# Fitting a minibinder to the strands of a mycobacterial protein

The surface this binder covers is a set of beta strands on the alanine, arginine and proline rich protein from Mycobacteriaceae. A phenylalanine and several alanines form a nonpolar patch, bordered by arginines and glutamates. The sequence used here may be just one domain of the protein.

Target sequence: MAFADAALRRVLEVIDRRRPVTQLRPLITPALTDTVLGLSRVPQSAAARLRRVRLRMVDGDDGPAAEVFGTYTRGPRVRAIAARITQEGERWRIVALEIG

Starting minibinder, 94 residues: NISSITISELANILAEEDGEVDEEDIKEILESIAEAMGMSKEEVKEDLRRKIRMLAVFLEMIEEEEDEDEEWKKAFQWLRGKYEAYKKLLELLE

The two are predicted to dock like this:
């Protein structure tokens, strides 16, 4: 849970241009880094605030994995962030991400 | 560069539309995105299938919760809208 919350929070903060992408890069795949940077090119109307995070552990082909669902707000708007994370050695990494 | 948006961003746009959309315009935009990403039509379809499968898992996970939290319900509704948007995009290519 600690990794999932921290990782989703960093994704949102990078999109908002409140955190440098270098602090997110080790937590996600290179392809997803490009996706997040693309989203950050559009100015956001309000800062994202991560609200609730739910995690379900699953069996991954290459070891432990989890499905992570979070809610966040931007002003009055409520949105969702969904990710799949996998453990690679001692480190977790986001390998799939849907946000918006 | 008209393809500076991603497939995910296009789905977000489609999910927020309440009226009928011009399917030919949407298909043309999707094909332009694919060209910019260097993806074949079949690669785009497979990417959409992965996204649909991913969102289906999350919809099932969240639907099983009996939760009256208004924010949770709104996020679920938005997620379902995006799921349907990805399915529409796939249908336009099939």
């Amino acid at each position: 849970m600690a990794f999932a919350d921290a990782a989703l929070r960093r994704v949102l903060e990078v999109i908002d241009r409140r955190r440098p992408v270098t602090q997110l890069r080790p937590l996600i795949t290179p392809a997803l880094t490009d996706t997040v940077l693309g989203l950050s090119r559009v100015p956001q109307s309000a800062a994202a605030r991560l609200r609730r995070v739910r995690l379900r552990m699953v069996d991954g082909d290459d070891g432990p994995a989890a499905e992570v669902f979070g809610t966040y707000t931007r002003g009055p708007r409520v949105r969702a962030i969904a990710a799949r994370i996998t453990q690679e050695g001692e480190r977790w990494r986001i390998v799939a991400l849907e946000i918006g | 560069n008209i393809s500076s948006i991603t497939i995910s961003e296009l789905a977000n746009i489609l999910a927020e539309e309440d009226g009928e959309v011009d399917e030919e315009d949407i298909k043309e935009i999707l094909e332009s995105i694919a060209e910019a990403m260097g993806m074949s039509k079949e690669e785009v379809k497979e990417d959409l299938r992965r996204k649909i499968r991913m969102l289906a898992v999350f919809l099932e996970m969240i639907e099983e919760e009996e939760d009256e939290d208004e924010e949770w319900k709104k996020a679920f509704q938005w997620l379902r809208g995006k799921y349907e948007a990805y399915k529409k995009l796939l249908e336009l290519l099939e």

Every structure and outcome below comes from computation, and none has been measured.

The binder lays its third and fourth helices across the target's Phe69, Ala80, Ala82 and Ala83. Acidic residues in and around the connecting loop meet target Arg51, Arg52 and Arg54, while both helices reach target Glu98. Each trial edits the template, meaning the best binder design so far.

## The contacts around target Glu98 and Glu67

Trial 1 makes the edit Lys82Leu, and predicted affinity decreases. In the template, binder Lys82 reaches from helix 4 to form a salt bridge with target Glu98 and a hydrogen bond to the backbone of target Ile99. Leucine can do neither, which probably explains the loss, although the variant cannot be placed reliably on the target.

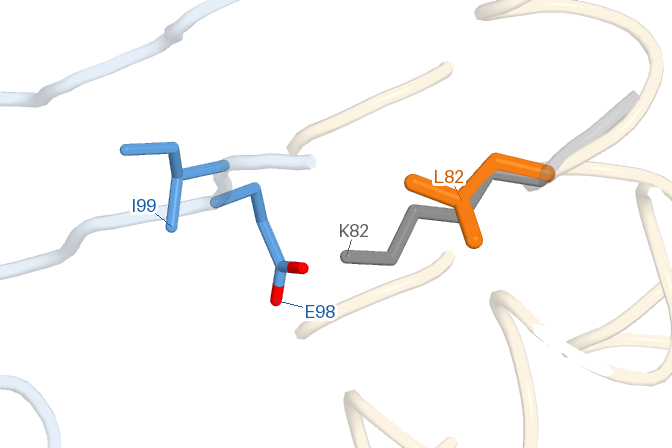
Lys82Leu is laid onto the template's pose near target Glu98 and Ile99, with the old side chain gray, the new one orange and target residues blue. Each close-up shows one of several predicted models, with close polar atoms joined by dashes; only those that persist from model to model count as bonds in the text.

Trial 2 combines Lys51Ala, Ala75Glu and Tyr86Lys, and is computed to be strongly unfavorable. The edits remove binder Lys51's salt bridge and Tyr86's hydrogen bond to target Glu98, and put a charge where binder Ala75 rests against target Phe69 and Thr71. Any of these could hurt, and the variant's position is too uncertain to reveal new contacts. The starting design remains the template.

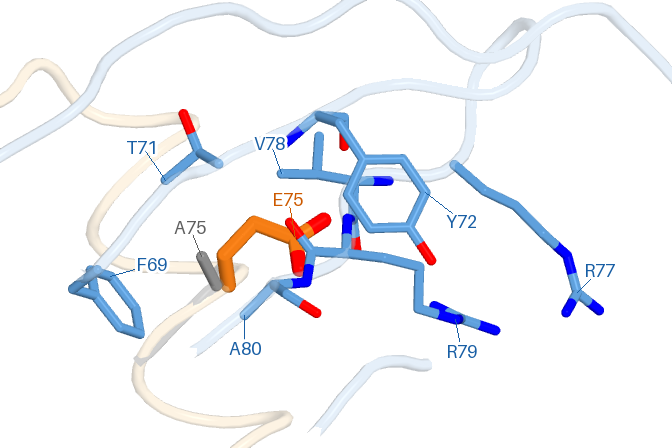
Ala75Glu is overlaid on the template's pose beside target Phe69, Thr71 and Ala80.

With Glu9Val and Val57Arg in trial 3, predicted affinity increases. On helix 3, binder Val57 simply leans against target Glu67, whereas arginine forms a salt bridge with it, despite the nearby positive charges of target Arg56 and Arg84. Binder position 9, on helix 1, only grazes target Leu39 before and after. The salt bridge is a plausible source of the gain, but the edits are not tested separately. Both enter the template.

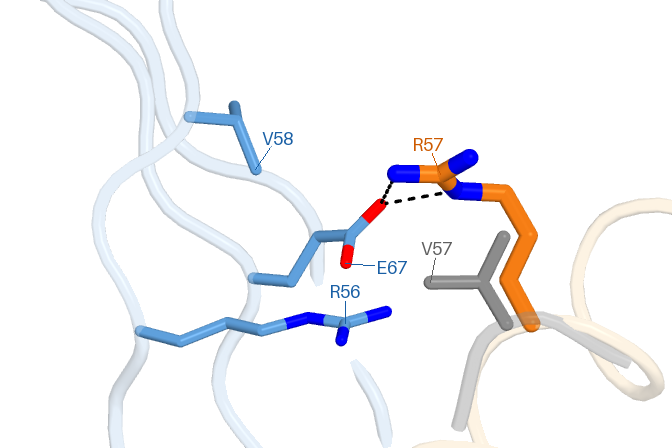
Val57Arg is shown with target Arg56, Val58 and Glu67.

## The patch around target Phe69

Trial 4 introduces Phe58Lys, Met61Ala and Leu79Ile, which together are predicted to weaken binding greatly. Binder Phe58 spans target Glu67, Val68, Phe69, Ala82 and Ala83. Lysine finds a salt bridge to Glu67 and a backbone hydrogen bond to Ala83, but leaves Val68 and Phe69. Binder Met61 lies along target Arg54, Leu55 and Arg56, of which alanine only brushes the last. Binder Ile79 keeps leucine's contact with target Phe69 and adds Ala80. Lost nonpolar packing seems to outweigh the new bonds, and the edits are dropped.

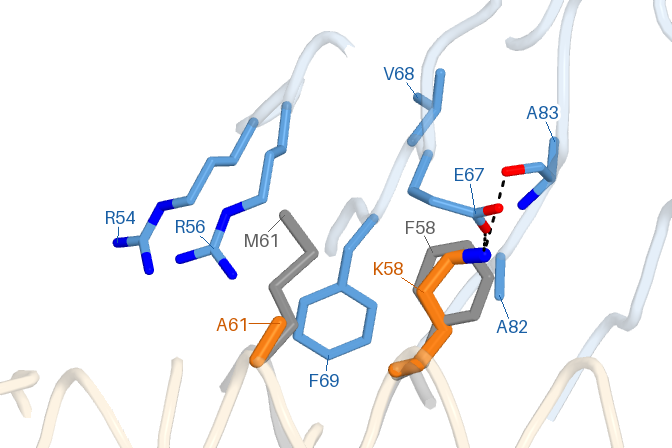
Phe58Lys and Met61Ala appear among target Arg54, Arg56, Glu67, Phe69 and Ala83.

Met61Trp, alone in trial 5, is computed to be favorable. Tryptophan keeps methionine's contacts with target Arg54, Leu55 and Arg56 and extends to Glu67 and Phe69. Its broad ring probably covers this stretch of strands more fully than a slender chain can. Trp61 is carried forward.

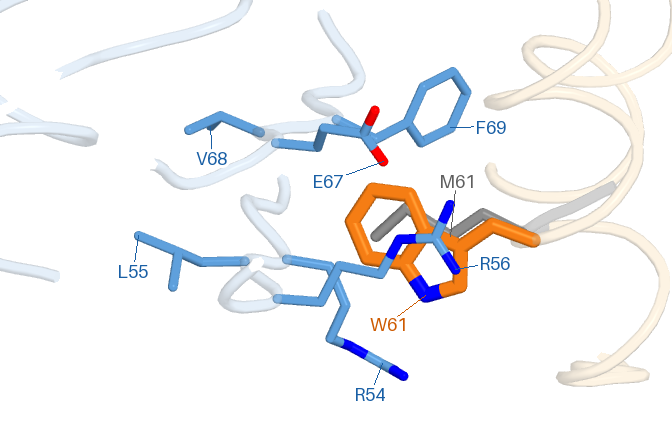
Met61Trp is shown against target Arg54, Leu55, Arg56, Glu67 and Phe69.

Trial 6 tries Ala75Trp, and predicted affinity decreases sharply. In this template, binder Ala75 sits against target Thr71 and Ala80. Tryptophan reaches target Arg52, Phe69 and Thr71, but elsewhere binder Phe58 loses target Ala83, binder Glu71 loses target Val78, and binder Trp78 loses its hydrogen bond to the backbone of target Gly100. Such scattered losses suggest that the ring is too large for the space and shifts the binder.

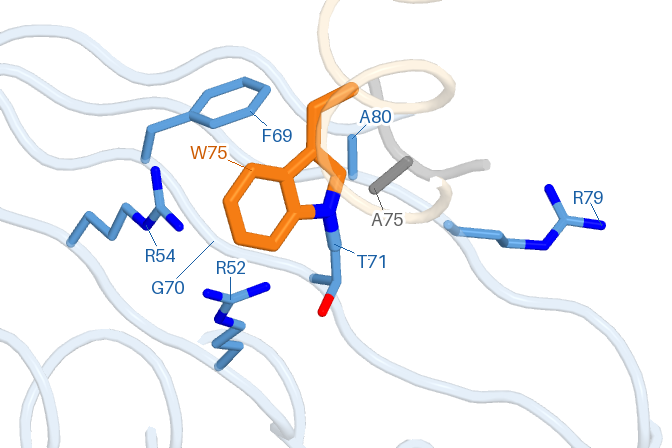
Ala75Trp is drawn with target Arg52, Phe69, Thr71 and Ala80.

Asn12Tyr, Leu55Asn and Phe58Val make up trial 7, and are predicted to weaken binding substantially. Binder Tyr12 gains a hydrogen bond to target Arg79, and binder Asn55 trades leucine's packing against target Glu98 for a hydrogen bond. Of the broad footprint of binder Phe58, however, valine retains only target Phe69. The salt bridges from binder Glu16 and Lys51 also vanish. Shrinking the central ring may contribute, though the other edits could share the blame.

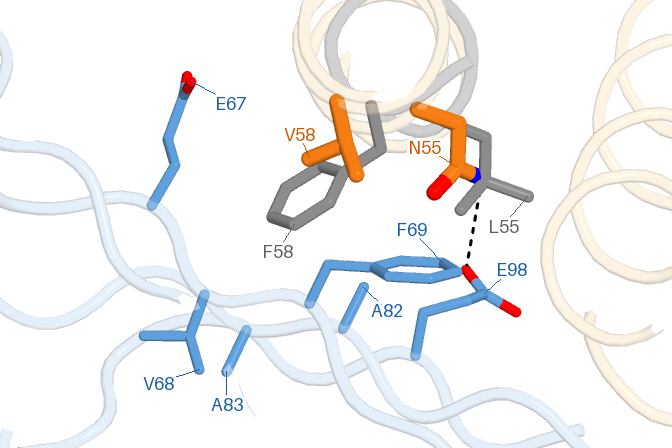
Phe58Val and Leu55Asn are shown near target Glu67, Phe69, Ala82 and Glu98.

## The arginine border and its neighbors

In trial 8, Asp69Trp and Tyr86Lys bring a large decrease in predicted affinity. The binder's loop residue Asp69 pairs with target Arg52, while tryptophan finds no lasting partner. Binder Lys86 replaces tyrosine's hydrogen bond and packing with a salt bridge to target Glu98, but binder Lys51 and Lys82 lose theirs. The added lysine may be competing for an acid that is already well supplied with partners.

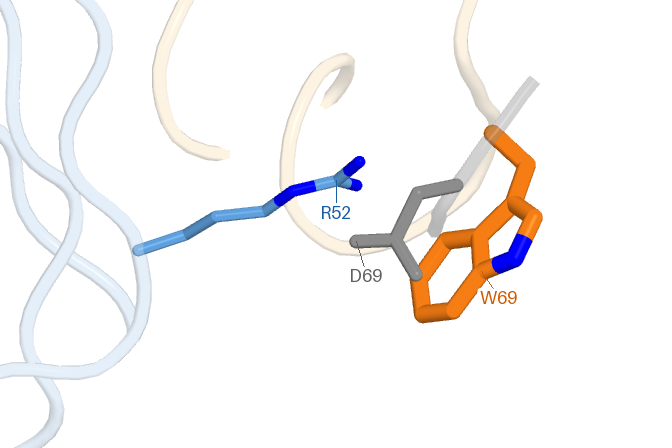
Asp69Trp is shown beside target Arg52.

Trial 9, Trp61Glu, is computed to be highly unfavorable. The ring's packing across target Arg54, Leu55, Arg56, Glu67 and Phe69 disappears, and the new carboxylate lies close to the negative charge of Glu67. Lost coverage and repulsion probably both count. An acid need not suit a site just because arginines are nearby.

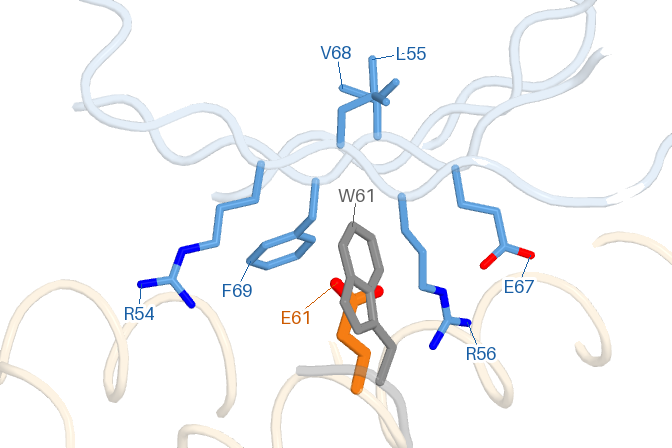
Trp61Glu appears with target Arg54, Arg56, Glu67 and Phe69.

Predicted affinity decreases when trial 10 combines Ser4Asp, Phe58Val and Lys82Glu. Binder Asp4 gains a hydrogen bond to target Thr35, where serine has no regular contact. Binder Val58 reaches target Phe69 and Ala82 but gives up Glu67, Val68 and Ala83, and binder Glu82 faces target Glu98 with a like charge in place of a salt bridge. Either change could account for the decline.

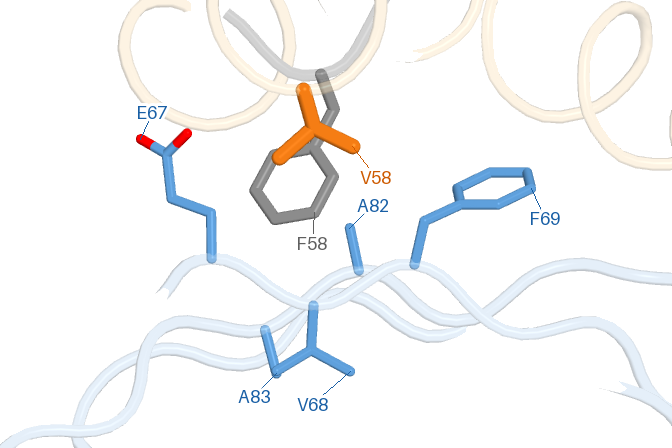
Phe58Val is drawn with target Glu67, Val68, Phe69, Ala82 and Ala83.

Trp72Ala, in trial 11, leaves predicted affinity about the same. Binder Trp72 lies against target Arg52, Arg54, Phe69 and Thr71, while alanine merely skims the arginines. Binder Ala75 picks up target Phe69, which may compensate a little, but the contacts do not really explain why so large a ring is dispensable. The template keeps Trp72.

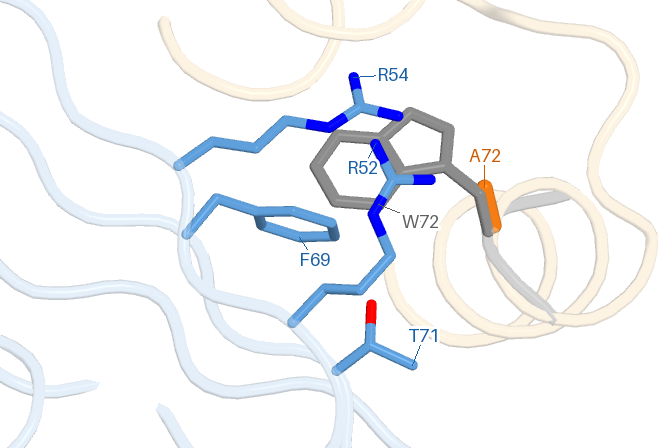
Trp72Ala is shown alongside target Arg52, Arg54, Phe69 and Thr71.

## Target Glu98 and the adjoining alanines

Trial 12 pairs Asp67Pro with Tyr86Trp and is predicted to weaken binding severely. Proline removes the binder loop's salt bridges from position 67 to target Arg52 and Arg54. Binder Trp86 hardly reaches target Glu98, losing tyrosine's hydrogen bond, and binder Lys82 loses its salt bridge there too. Polar contacts suffer on both sides of the patch, so neither edit can be singled out.

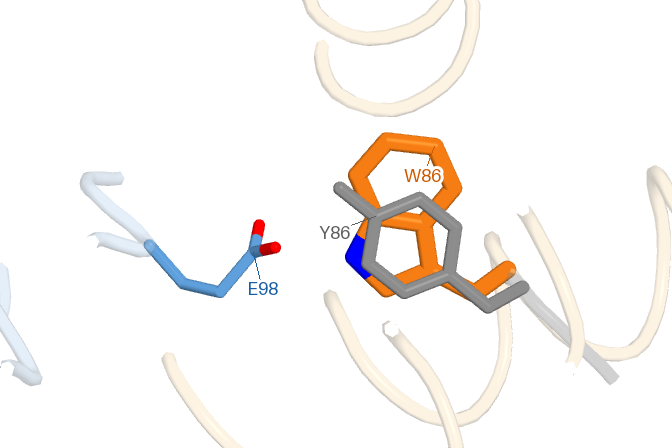
Tyr86Trp is shown next to target Glu98.

Ile2Thr and Leu55Tyr, in trial 13, are computed to be unfavorable. Binder Thr2 adds only glancing contact with target Gly38 and Arg41. Binder Tyr55 keeps leucine's packing against target Glu98 and adds a hydrogen bond, but binder Lys82 and Tyr86 lose their bonds to that acid. As in trial 8, a new partner appears to displace existing ones.

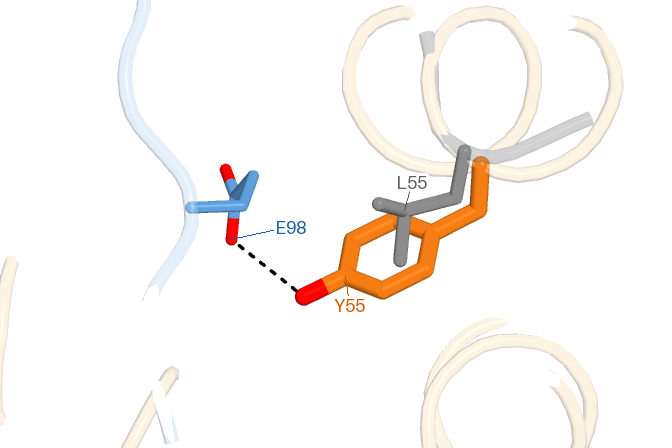
Leu55Tyr is drawn beside target Glu98.

Trial 14 brings Met54Phe, Leu55Ile and Trp78Val, and the set is predicted to strengthen binding. Like methionine, binder Phe54 covers target Ala82, Ala83, Ala96 and Glu98, but it exchanges Leu97 for Arg84. Binder Ile55 stays against target Glu98. Binder Val78 gives up the hydrogen bond to target Gly100 while resting against Arg79, Ala80 and Gly100. Nearby, binder Ala75 gains target Phe69 and binder Leu79 gains target Ala82, although the salt bridge from binder Lys51 is lost. A flat ring over alanines and less bulk on helix 4 may help the helices settle, but the credit belongs to the group. All three edits join the template.

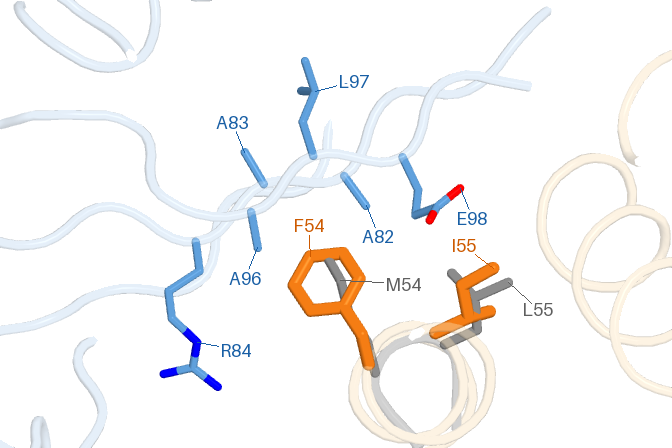
Met54Phe and Leu55Ile appear with target Ala82, Ala83, Arg84, Ala96 and Glu98.

With Phe58Ile, Glu65Leu and Tyr86His in trial 15, predicted affinity decreases. Binder Ile58 keeps most of the ring's contacts but misses target Val68. Binder Leu65 cannot maintain glutamate's salt bridge to target Arg54, and binder His86 makes only faint contact with target Glu98, without tyrosine's hydrogen bond. Several modest losses may be adding up.

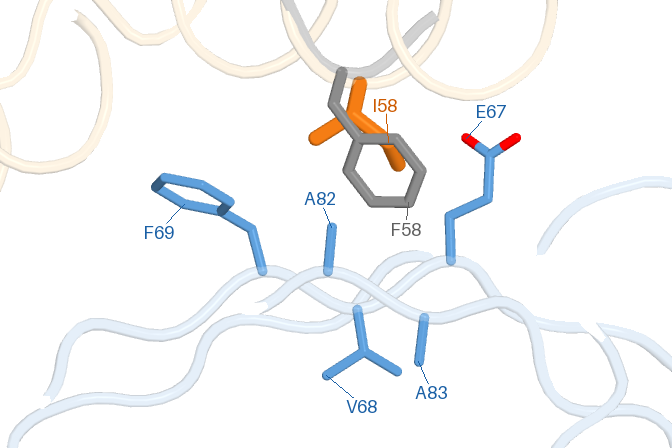
Phe58Ile is shown among target Glu67, Val68, Phe69, Ala82 and Ala83.

Trial 16 tests Ser4His and Leu79Met, and is computed to be roughly neutral. Binder position 4 swaps a backbone hydrogen bond with target Arg41 for packing against it. Binder Met79 keeps target Phe69, leaves Ala82 and reaches Ala80, Ile81 and Glu98. The wider reach brings no evident net benefit, and the template is unchanged.

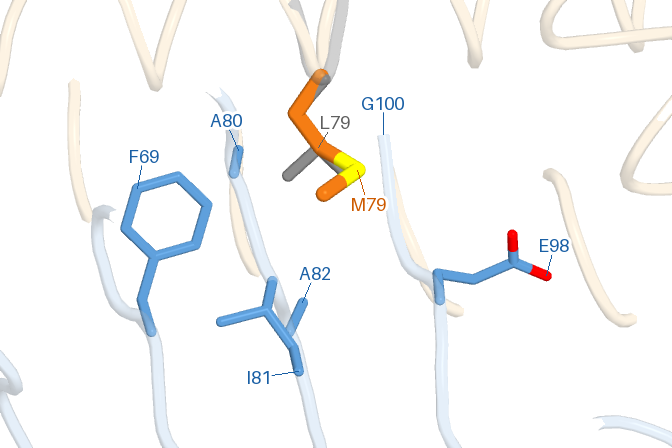
Leu79Met is drawn with target Phe69, Ala80, Ile81, Ala82 and Glu98.

## The whole interface

The best design is the one from trial 14, carrying Glu9Val, Met54Phe, Leu55Ile, Val57Arg, Met61Trp and Trp78Val. It is predicted to bind far more strongly than the starting design, and its interface is modelled with confidence.

Final sequence: NISSITISVLANILAEEDGEVDEEDIKEILESIAEAMGMSKEEVKEDLRRKIRFIARFLEWIEEEEDEDEEWKKAFQVLRGKYEAYKKLLELLE

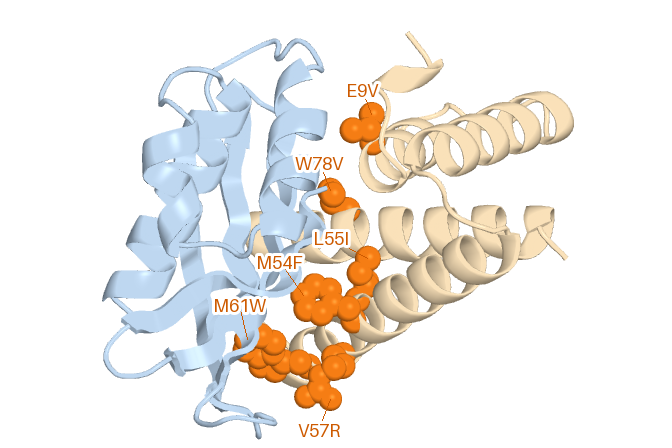
The final complex shows the target in pale blue and the binder in pale orange, with side chains that differ from the start as orange spheres.

The predictions favor a row of aromatic side chains on binder helix 3, with Phe54, Phe58 and Trp61 covering the target's Phe69 and the surrounding strands. The evidence is cleanest for Trp61, which is tested alone. Every replacement of Phe58 accompanies a loss, though always alongside other edits. On helix 4, the favored pattern is a small residue at 75 and a medium nonpolar one at 79, while positions 72 and 78 can do without tryptophan.

Around that core, the predictions favor matched polar partners. Binder Glu65, Asp67 and Asp69 face target Arg52 and Arg54, binder Arg57 meets target Glu67, and binder Lys82 and Tyr86 hold target Glu98. Of these, only Lys82 is tested by itself. The changes to avoid, as modelled, are bulk at binder position 75, an acid at 61 and loss of the lysine at 82, and probably also extra polar partners for target Glu98 that displace those already there.